The target was a MarR family winged helix-turn-helix transcriptional regulator from Serratia, possibly a single domain of the protein. The site, approached here by a nanobody, was a largely helical surface bordered by loops and short strands. Every structure and outcome below was computed, and no binding was measured.

Target sequence: MKNNVKNSNDMFDCEAGILGYLLRKASGAYKQKMEKELSQYQITAPQFVIMSIISNFEGCSNADLARLALLTPQTVSLILVRLEKLELIERLPHPRYKRVQIIKLSTHGESLFASCDKVINKLESTLEDEFSADEIKVIRRWLGKIISE

Starting nanobody: QVQLQESGGGLVMTGGSLRLSCAVSGRTSDISSMAWFRQAPGKEREFVSGMLRWFGATYSADSVKDRFTISRDKTKNTVYLQMNSLKPEDTAVYYCAAKDTSTGKSDSSRYSSYYWGQGTQVTVSS

The predicted pose of the binder on its target:
Amino acid sequence: MKNNVKNSNDMFDCEAGILGYLLRKASGAYKQKMEKELSQYQITAPQFVIMSIISNFEGCSNADLARLALLTPQTVSLILVRLEKLELIERLPHPRYKRVQIIKLSTHGESLFASCDKVINKLESTLEDEFSADEIKVIRRWLGKIISE
Amino acid sequence: QVQLQESGGGLVMTGGSLRLSCAVSGRTSDISSMAWFRQAPGKEREFVSGMLRWFGATYSADSVKDRFTISRDKTKNTVYLQMNSLKPEDTAVYYCAAKDTSTGKSDSSRYSSYYWGQGTQVTVSS
């Protein structure tokens, strides 16, 4: 079992790690920060992602939600059931096809989403602290390269 | 405090193409998505196509899927809607919209968190 002593002299040296490992560690650390910020609203990160898509894309199907959120259709269905129980979403008649229903955020859901999005946007902005616009451009290019390969 | 200015609308024949532009100025750091909406006479404003900040993904309404494409020119801070294979039912005023989740725009209205452009008319004739 490893024992870690947390001191300034014992801190992780990011200059020594290979980029793939650093990417994995950074992703995990960011996810933990995101979950911490969302916990005050009792919303999980996957729930936040689904609410974001619903809020921004009208008429999105469960299949579209799964694709956009990078979740399985089964997971999306469970999240929608939970969000409906919390009265954060509601179903409306389709504007053209009245027998078809669309999912939207309720008034309470929009308010809660706005609060969540605000704290997450603040967290997101800290990623650019101490970096120039040109440095951020390089970071985005590097990440984009990895995503598209 | 986002400002949106549409251009590129006009009259086009059925089967033709148009590209709408939306120049974006002001503060964009709190914008969660950019989208195009349209409103035909006597009808409610409807979603056409959008682009999410969080995922860089795009999504279009089924009625325009495969015909309309939203895109962005990051260097010019401009959002586009490429409209191909136009039909008479696409005739509408087209609005560029930006969803802002910051303070000052929250209320119970369906589109209350959006900044809107002035709109550009697209008319498709037979």
């Amino acid at each position: 079992m490893k024992n870690n002593v947390k001191n300034s002299n014992d801190m992780f040296d990011c200059e020594a790690g290979i980029l793939g490992y650093l990417l994995r560690k950074a992703s995990g650390a960011y996810k933990q920060k995101m979950e911490k910020e969302l916990s005050q609203y009792q919303i999980t990160a996957p729930q936040f992602v689904i609410m974001s898509i619903i809020s921004n894309f009208e008429g999105c199907s469960n299949a579209d939600l799964a694709r956009l959120a990078l979740l399985t259709p089964q997971t999306v269905s469970l999240i929608l059931v939970r969000l409906e129980k919390l009265e954060l979403i509601e179903r409306l008649p389709h504007p053209r096809y009245k027998r078809v229903q669309i999912i939207k955020l309720s008034t309470h859901g929009e308010s809660l989403f706005a609060s969540c999005d605000k704290v997450i946007n603040k967290l997101e902005s800290t990623l650019e602290d101490e970096f120039s616009a040109d440095e951020i451009k390089v970071i985005r290019r590097w990440l984009g390269k990895i995503i598209s390969e | 405090q986002v400002q949106l200015q549409e251009s590129g609308g006009g009259l086009v024949m059925t089967g033709g193409s148009l590209r709408l532009s939306c120049a974006v100025s002001g503060r964009t750091s709190d914008i969660s998505s950019m989208a195009w909406f349209r409103q035909a006479p006597g009808k409610e404003r409807e979603f056409v196509s959008g682009m999410l900040r969080w995922f860089g993904a795009t999504y279009s309404a089924d009625s325009v899927k495969d015909r309309f494409t939203i895109s962005r020119d990051k260097t010019k801070n401009t959002v586009y809607l490429q409209m191909n294979s136009l039909k008479p039912e696409d005739t509408a005023v087209y609005y560029c919209a930006a969803k802002d989740t910051s303070t000052g725009k929250s209320d119970s209205s369906r589109y209350s968190s959006y900044y809107w452009g002035q709109g550009t008319q697209v008319t498709v004739s037979s």

Residues were numbered sequentially along each chain, without an antibody numbering scheme. In the starting model, the binder's CDR2 lay across target Phe48, Val49, Ile53, Asn56 and Phe57, while CDR3 reached target Ser55, Glu58, Glu110 and Asp117. Each variant was built from and compared with the reference, the best design up to that point.

S106P replaced a CDR3 serine that had no lasting contact with the target. The variant was predicted to bind about as well as the start and was not kept. Proline made no steady contact either, and its rigid ring was apparently tolerated.

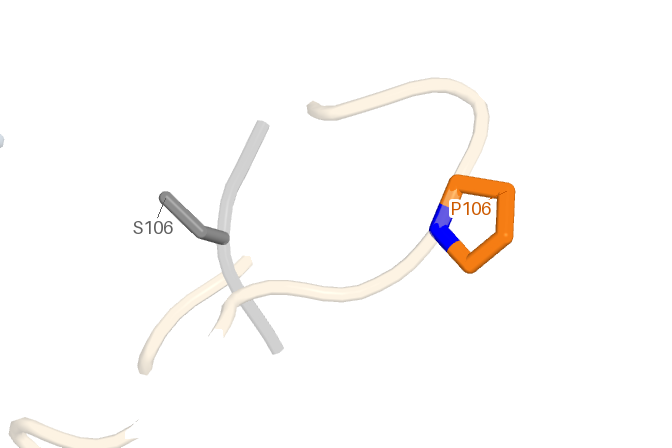
S106P, with the old binder laid onto the new pose, the old side chain gray and the new one orange; target residues, blue in close-ups, are too distant to appear. In every panel, a dashed line is a polar contact in that particular model; some don't hold up in repeat predictions, and the text doesn't count them.

D30N, F55K and T101Q came together. The binder's Asp30 (CDR1) had grazed target Asn121, Phe55 (CDR2) had rested against target Val49 and Ile53, and Thr101 (CDR3) had hydrogen-bonded to target Asp117. The calculation strongly disfavored the variant, which could not be placed reliably. A charged lysine facing a hydrophobic patch was a plausible cause, but no substitution was tested alone.

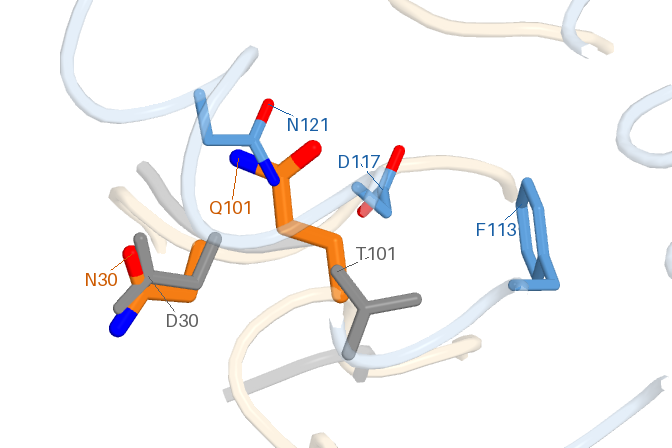
T101Q and D30N laid onto the earlier design's pose, with target Phe113, Asp117 and Asn121.

L52S changed a CDR2 leucine that lay against target Asn56 and Phe57. This variant was predicted to bind better and became the reference. Serine kept both contacts and added a hydrogen bond to Asn56, although the binder's Ser32 lost its own bond to that residue. A small hydroxyl probably suited the asparagine's amide better than a hydrocarbon did.

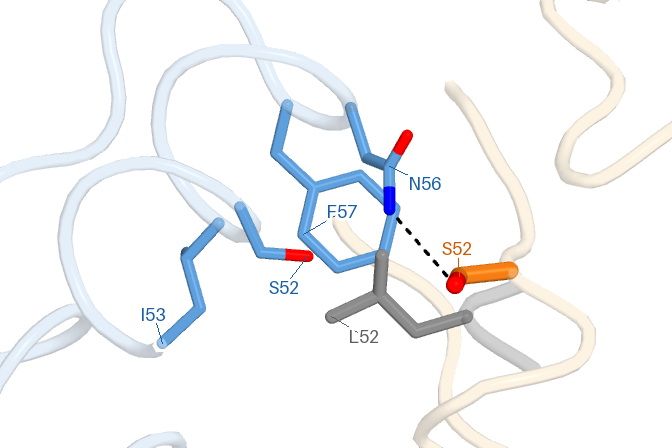
L52S with target Ser52, Ile53, Asn56 and Phe57.

Y111S removed a CDR3 aromatic ring that had no steady partner on the target. The calculation was indifferent, and the reference stood. Serine found no partner either, and the hydrogen bond from binder Thr101 to target Asp117 disappeared without evident cost.

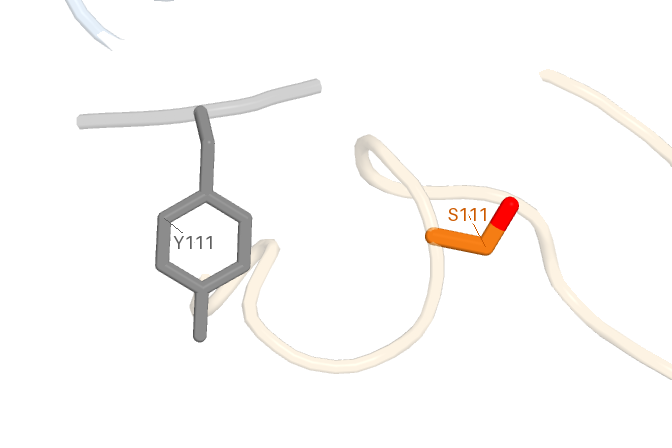
Y111S, with the old binder laid onto the new pose and no target residue close enough to draw.

G50M added a side chain in CDR2, where glycine had only brushed target Phe57. Predicted binding was much worse. Methionine met target Asn56, but the pose shifted, and framework residues Glu46 and Phe47 lost contact with target Pro95 and Glu58, respectively. There was probably too little room for a long side chain.

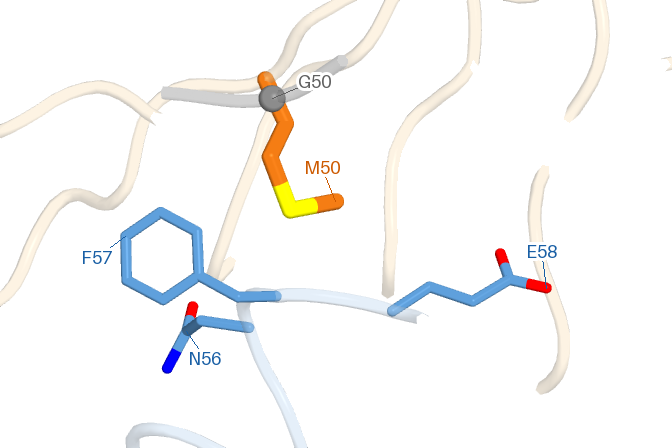
G50M with target Asn56, Phe57 and Glu58.

G104K replaced a CDR3 glycine in marginal contact with target Lys118. The prediction hardly changed, so the substitution was dropped. The lysine formed no stable contact, suggesting that its charge went unused.

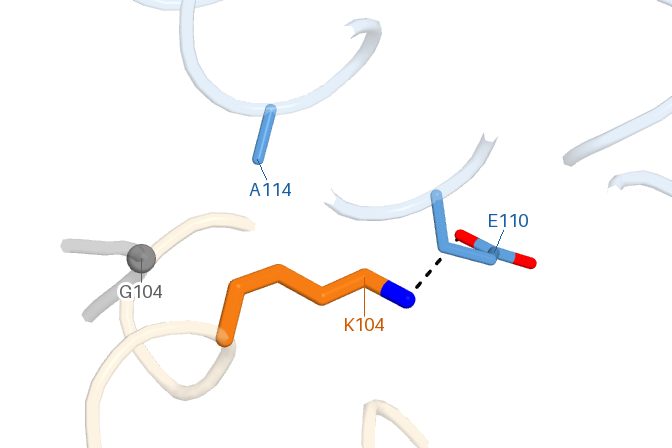
G104K, with the old binder laid onto the new pose, near target Glu110 and Ala114.

F55L altered the CDR2 phenylalanine, which in the reference leaned on the target's Ser52 and Ile53. The calculation favored it, and it joined L52S in the reference. Leucine retained only the Ile53 contact, so the contacts did not explain the gain. A smaller aliphatic group may simply have fitted this hydrophobic spot more easily.

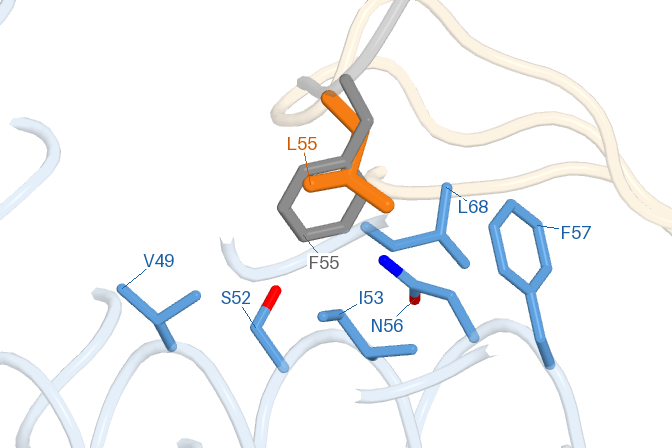
F55L with target Val49, Ser52, Ile53, Asn56, Phe57 and Leu68.

G50W, A57V and Y59I were combined in CDR2. The binder's Gly50 and Ala57 had skimmed target Phe57, with Ala57 also near Leu68. Its Tyr59 had lain against target Phe57, Cys60 and Asp64 and hydrogen-bonded to Asp64. The variant was predicted to bind far worse, and no dependable pose emerged. Crowding at position 50 would agree with G50M, though losing the tyrosine could also have mattered.

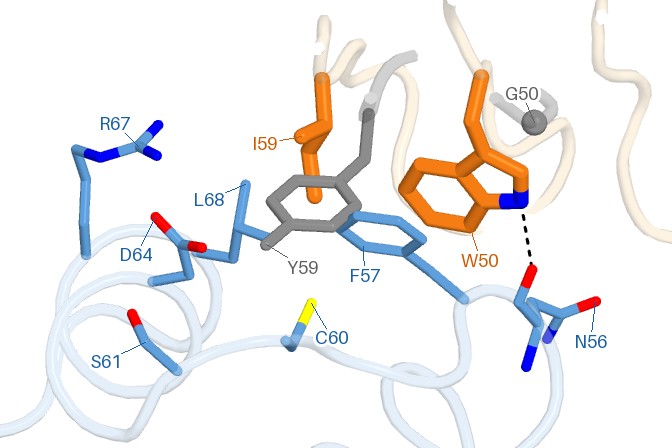
Y59I and G50W, with target residues including Asn56, Phe57, Cys60 and Asp64.

S52G removed the binder side chain that hydrogen-bonded to target Asn56 and touched Phe57. It was disfavored by the calculation. Glycine lost the bond and scarcely reached either residue, which suggested that serine had offered more than small size.

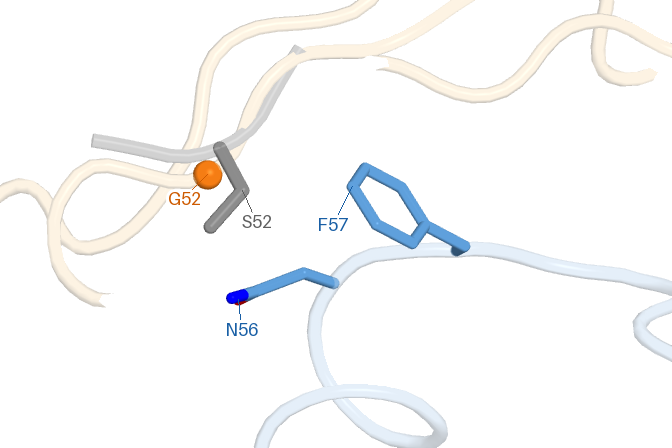
S52G with target Asn56 and Phe57.

S52T, L55F and S102D changed the binder serine bonded to target Asn56, the leucine against target Ile53, and a CDR3 serine at the edge of target Lys118. Together they were predicted to bind much worse. Threonine touched Phe57 but missed the Asn56 bond, phenylalanine stayed on Ile53, and aspartate made no salt bridge with Lys118. The lost bond and the reversal of F55L may both have contributed.

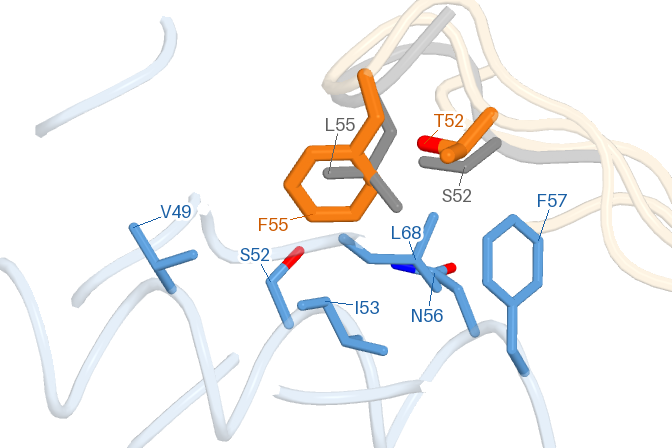
L55F and S52T, with target residues including Ile53, Asn56 and Phe57.

S108N exchanged a CDR3 serine that lightly touched target Thr107. Predicted binding stayed level, and serine was retained. Asparagine made the same glancing contact, as might be expected of a polar swap at the rim.

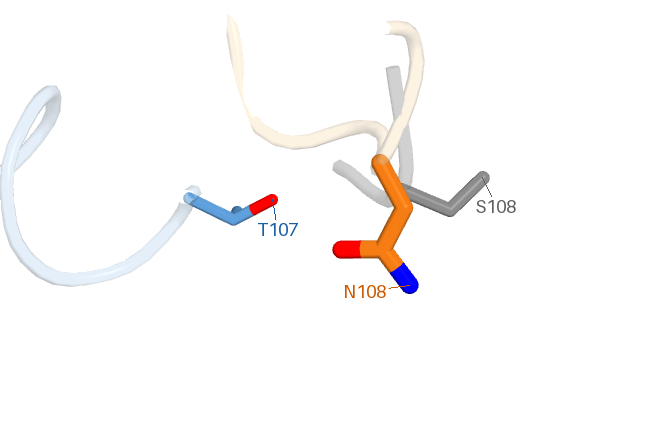
S108N with target Thr107.

L55V shortened the CDR2 leucine lying against target Ile53. The calculation rated the two about equally, so leucine remained. Valine preserved the contact, and elsewhere binder Ser32 and Arg53 gained hydrogen bonds to target Asn56 and Asn121, respectively. Either branched aliphatic residue seemed adequate.

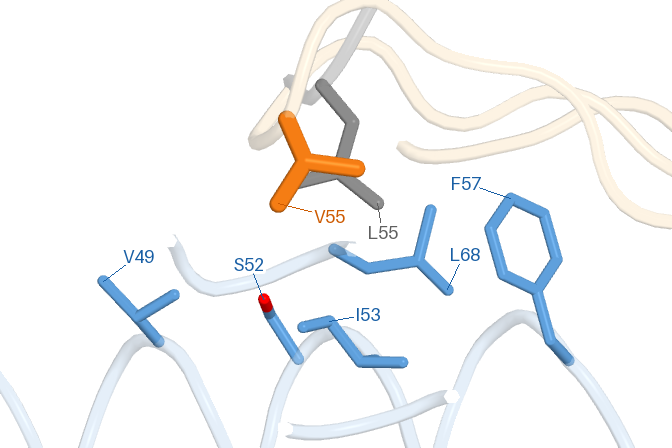
L55V, with target residues including Val49, Ile53 and Phe57.

S29D, S106A and S109N replaced three binder serines. Ser29 (CDR1) had no steady contact, while Ser106 and Ser109 (CDR3) just reached target Ser111 and Thr107, respectively. The variant was neither favored nor disfavored and was set aside. None of the new residues engaged the target steadily, so these positions probably contributed little.

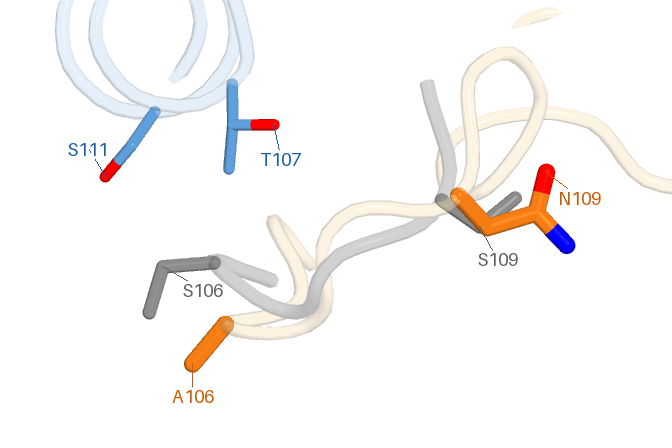
S106A and S109N with target Thr107 and Ser111.

Y59P replaced the CDR2 tyrosine that spanned target Phe57, Cys60 and Asp64 and hydrogen-bonded to Asp64. The calculation disfavored it heavily. Proline kept only the Phe57 contact, and binder Ser52 lost its bond to target Asn56. New hydrogen bonds elsewhere did not compensate. Proline lacked the tyrosine's reach and may also have strained the backbone.

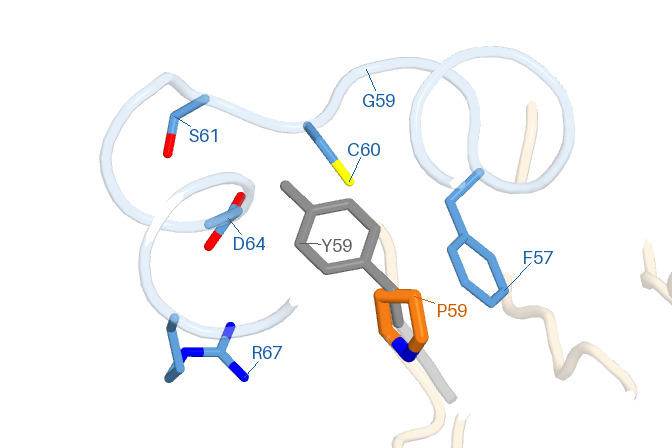
Y59P, with target residues including Phe57, Cys60 and Asp64.

S52N, T101K and R110E were made at once. The binder's Ser52 had bonded to target Asn56, and Thr101 had touched target Phe113 and bonded to Asp117. Its Arg110 (CDR3) had formed a salt bridge with target Glu90 while lying against Lys104. A large loss of binding was predicted. Asparagine kept only the Phe57 contact, lysine merely grazed target Asn121, and the new glutamate sat near the like-charged Glu110 of the target. Each change removed a polar interaction, so none could be singled out.

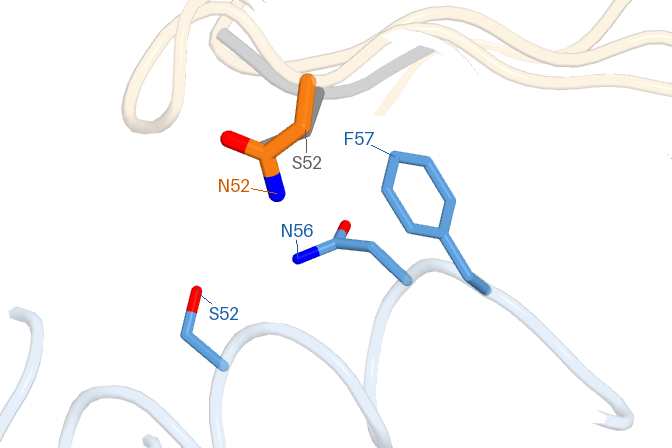
S52N with target Ser52, Asn56 and Phe57.

Y59R put a positive charge in place of the binder tyrosine that contacted target Phe57, Cys60 and Asp64. This variant was predicted to bind far worse. Yet arginine touched the same residues, formed a salt bridge with Asp64 and hydrogen-bonded to the backbone of target Gly59. The contacts did not account for the result. Taken with Y59P, it suggested that the flat, rigid aromatic ring mattered.

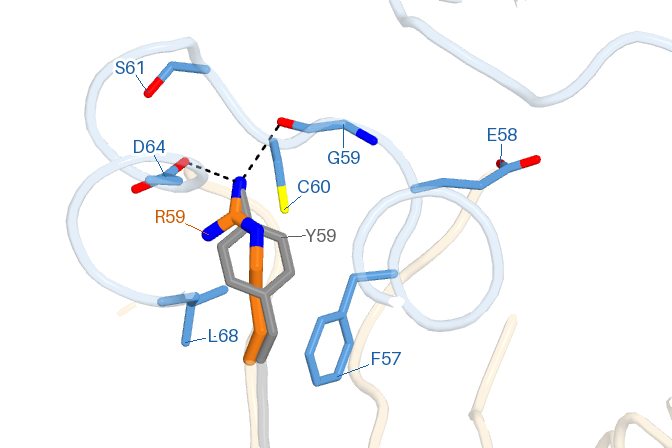
Y59R, with target residues including Phe57, Gly59, Cys60 and Asp64.

S52I, W54L and Y114N altered the binder serine bonded to target Asn56, a CDR2 tryptophan against target Phe48 and Val49, and a CDR3 tyrosine bonded to the backbone of target Ser55. The combination was strongly disfavored by the calculation. In a shifted pose, isoleucine touched target Ile53, Asn56 and Phe57 without a hydrogen bond, leucine reached only Phe48, and asparagine had no steady contact. The lost hydrogen bonds were possible causes, though neither was isolated here.

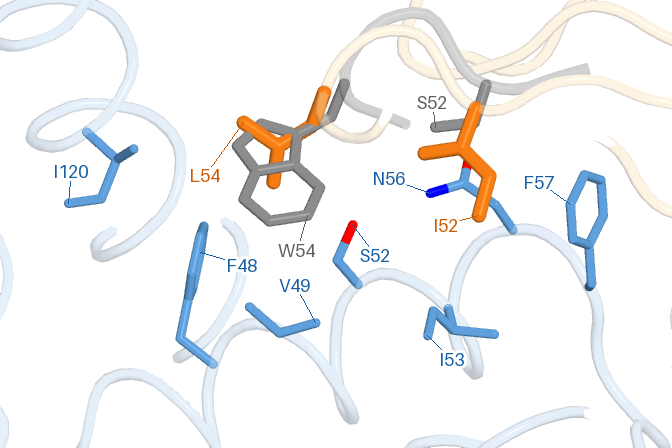
S52I and W54L, with target residues including Phe48, Val49, Ile53, Asn56 and Phe57.

W54L, G104T and S109R replaced the binder tryptophan against target Phe48 and Val49, along with CDR3 residues that brushed target Ala114 and Thr107, respectively. The variant was predicted to bind better and became the reference. Leucine held both hydrophobic contacts, threonine skimmed target Ala114 and Lys118, and arginine had no steady partner. Nearby, binder Arg53 gained a salt bridge with target Asp117 and a hydrogen bond to Asn121, while binder Ser32 regained its bond to target Asn56. The smaller leucine may have let CDR2 settle differently, but the gain could not be assigned to one substitution.

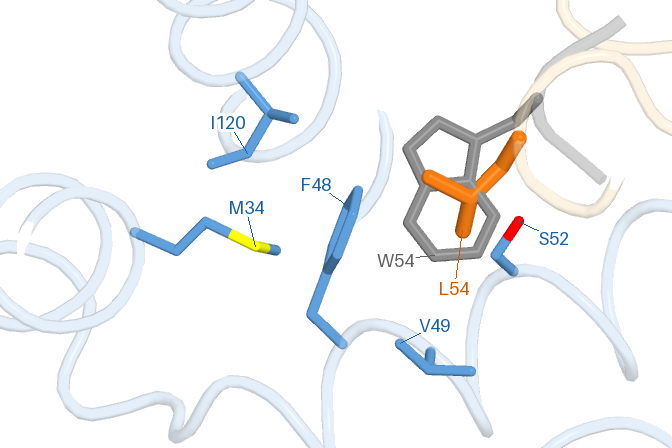
W54L with target Met34, Phe48, Val49, Ser52 and Ile120.

That variant was the best overall, carrying L52S, W54L, F55L, G104T and S109R. It was predicted to bind far better than the start, with a confidently modelled interface.

Final nanobody: QVQLQESGGGLVMTGGSLRLSCAVSGRTSDISSMAWFRQAPGKEREFVSGMSRLLGATYSADSVKDRFTISRDKTKNTVYLQMNSLKPEDTAVYYCAAKDTSTTKSDSRRYSSYYWGQGTQVTVSS

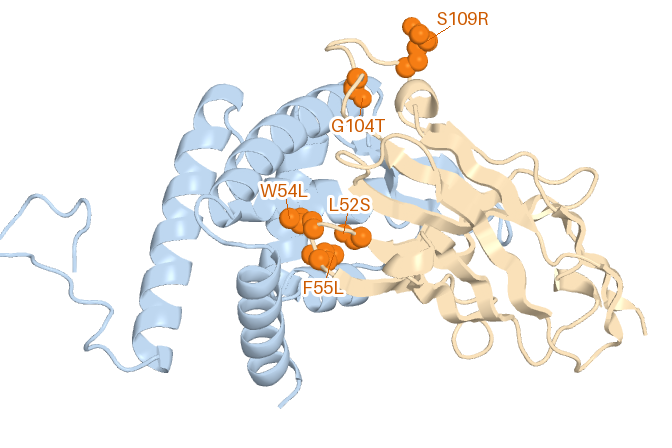
The whole final complex, with the target pale blue, the binder pale orange and side chains that differ from the start as orange spheres.

The predictions favored a binder whose CDR2 closely fitted the surface around target Asn56 and Phe57. That meant glycine at binder position 50, a serine at 52 to hydrogen-bond to Asn56, and tyrosine at 59 to cover Phe57 and Cys60 and reach Asp64. Target Ile53 was best served by leucine or valine at 55. Leucine at 54 sufficed for target Phe48 and Val49, though it was never tested alone.

Polar contacts surrounded this core in the final model, but their separate contributions were not established. Binder Ser32 and Ser33 bonded to target Asn56, and binder Arg53 and Thr101 engaged target Asp117. Binder Lys99 and Arg110 paired with target Glu110 and Glu58, while framework Glu44 and Glu46 paired with target Lys98 and Arg96.

The calculations argued against bulk at binder position 50, giving up the serine at 52, and replacing the tyrosine at 59, even for a salt bridge. Lysine at 55 and charge reversal at 110 were suspect, but appeared only within disfavored combinations. Single substitutions at the peripheral positions 104, 106, 108 and 111 made little predicted difference.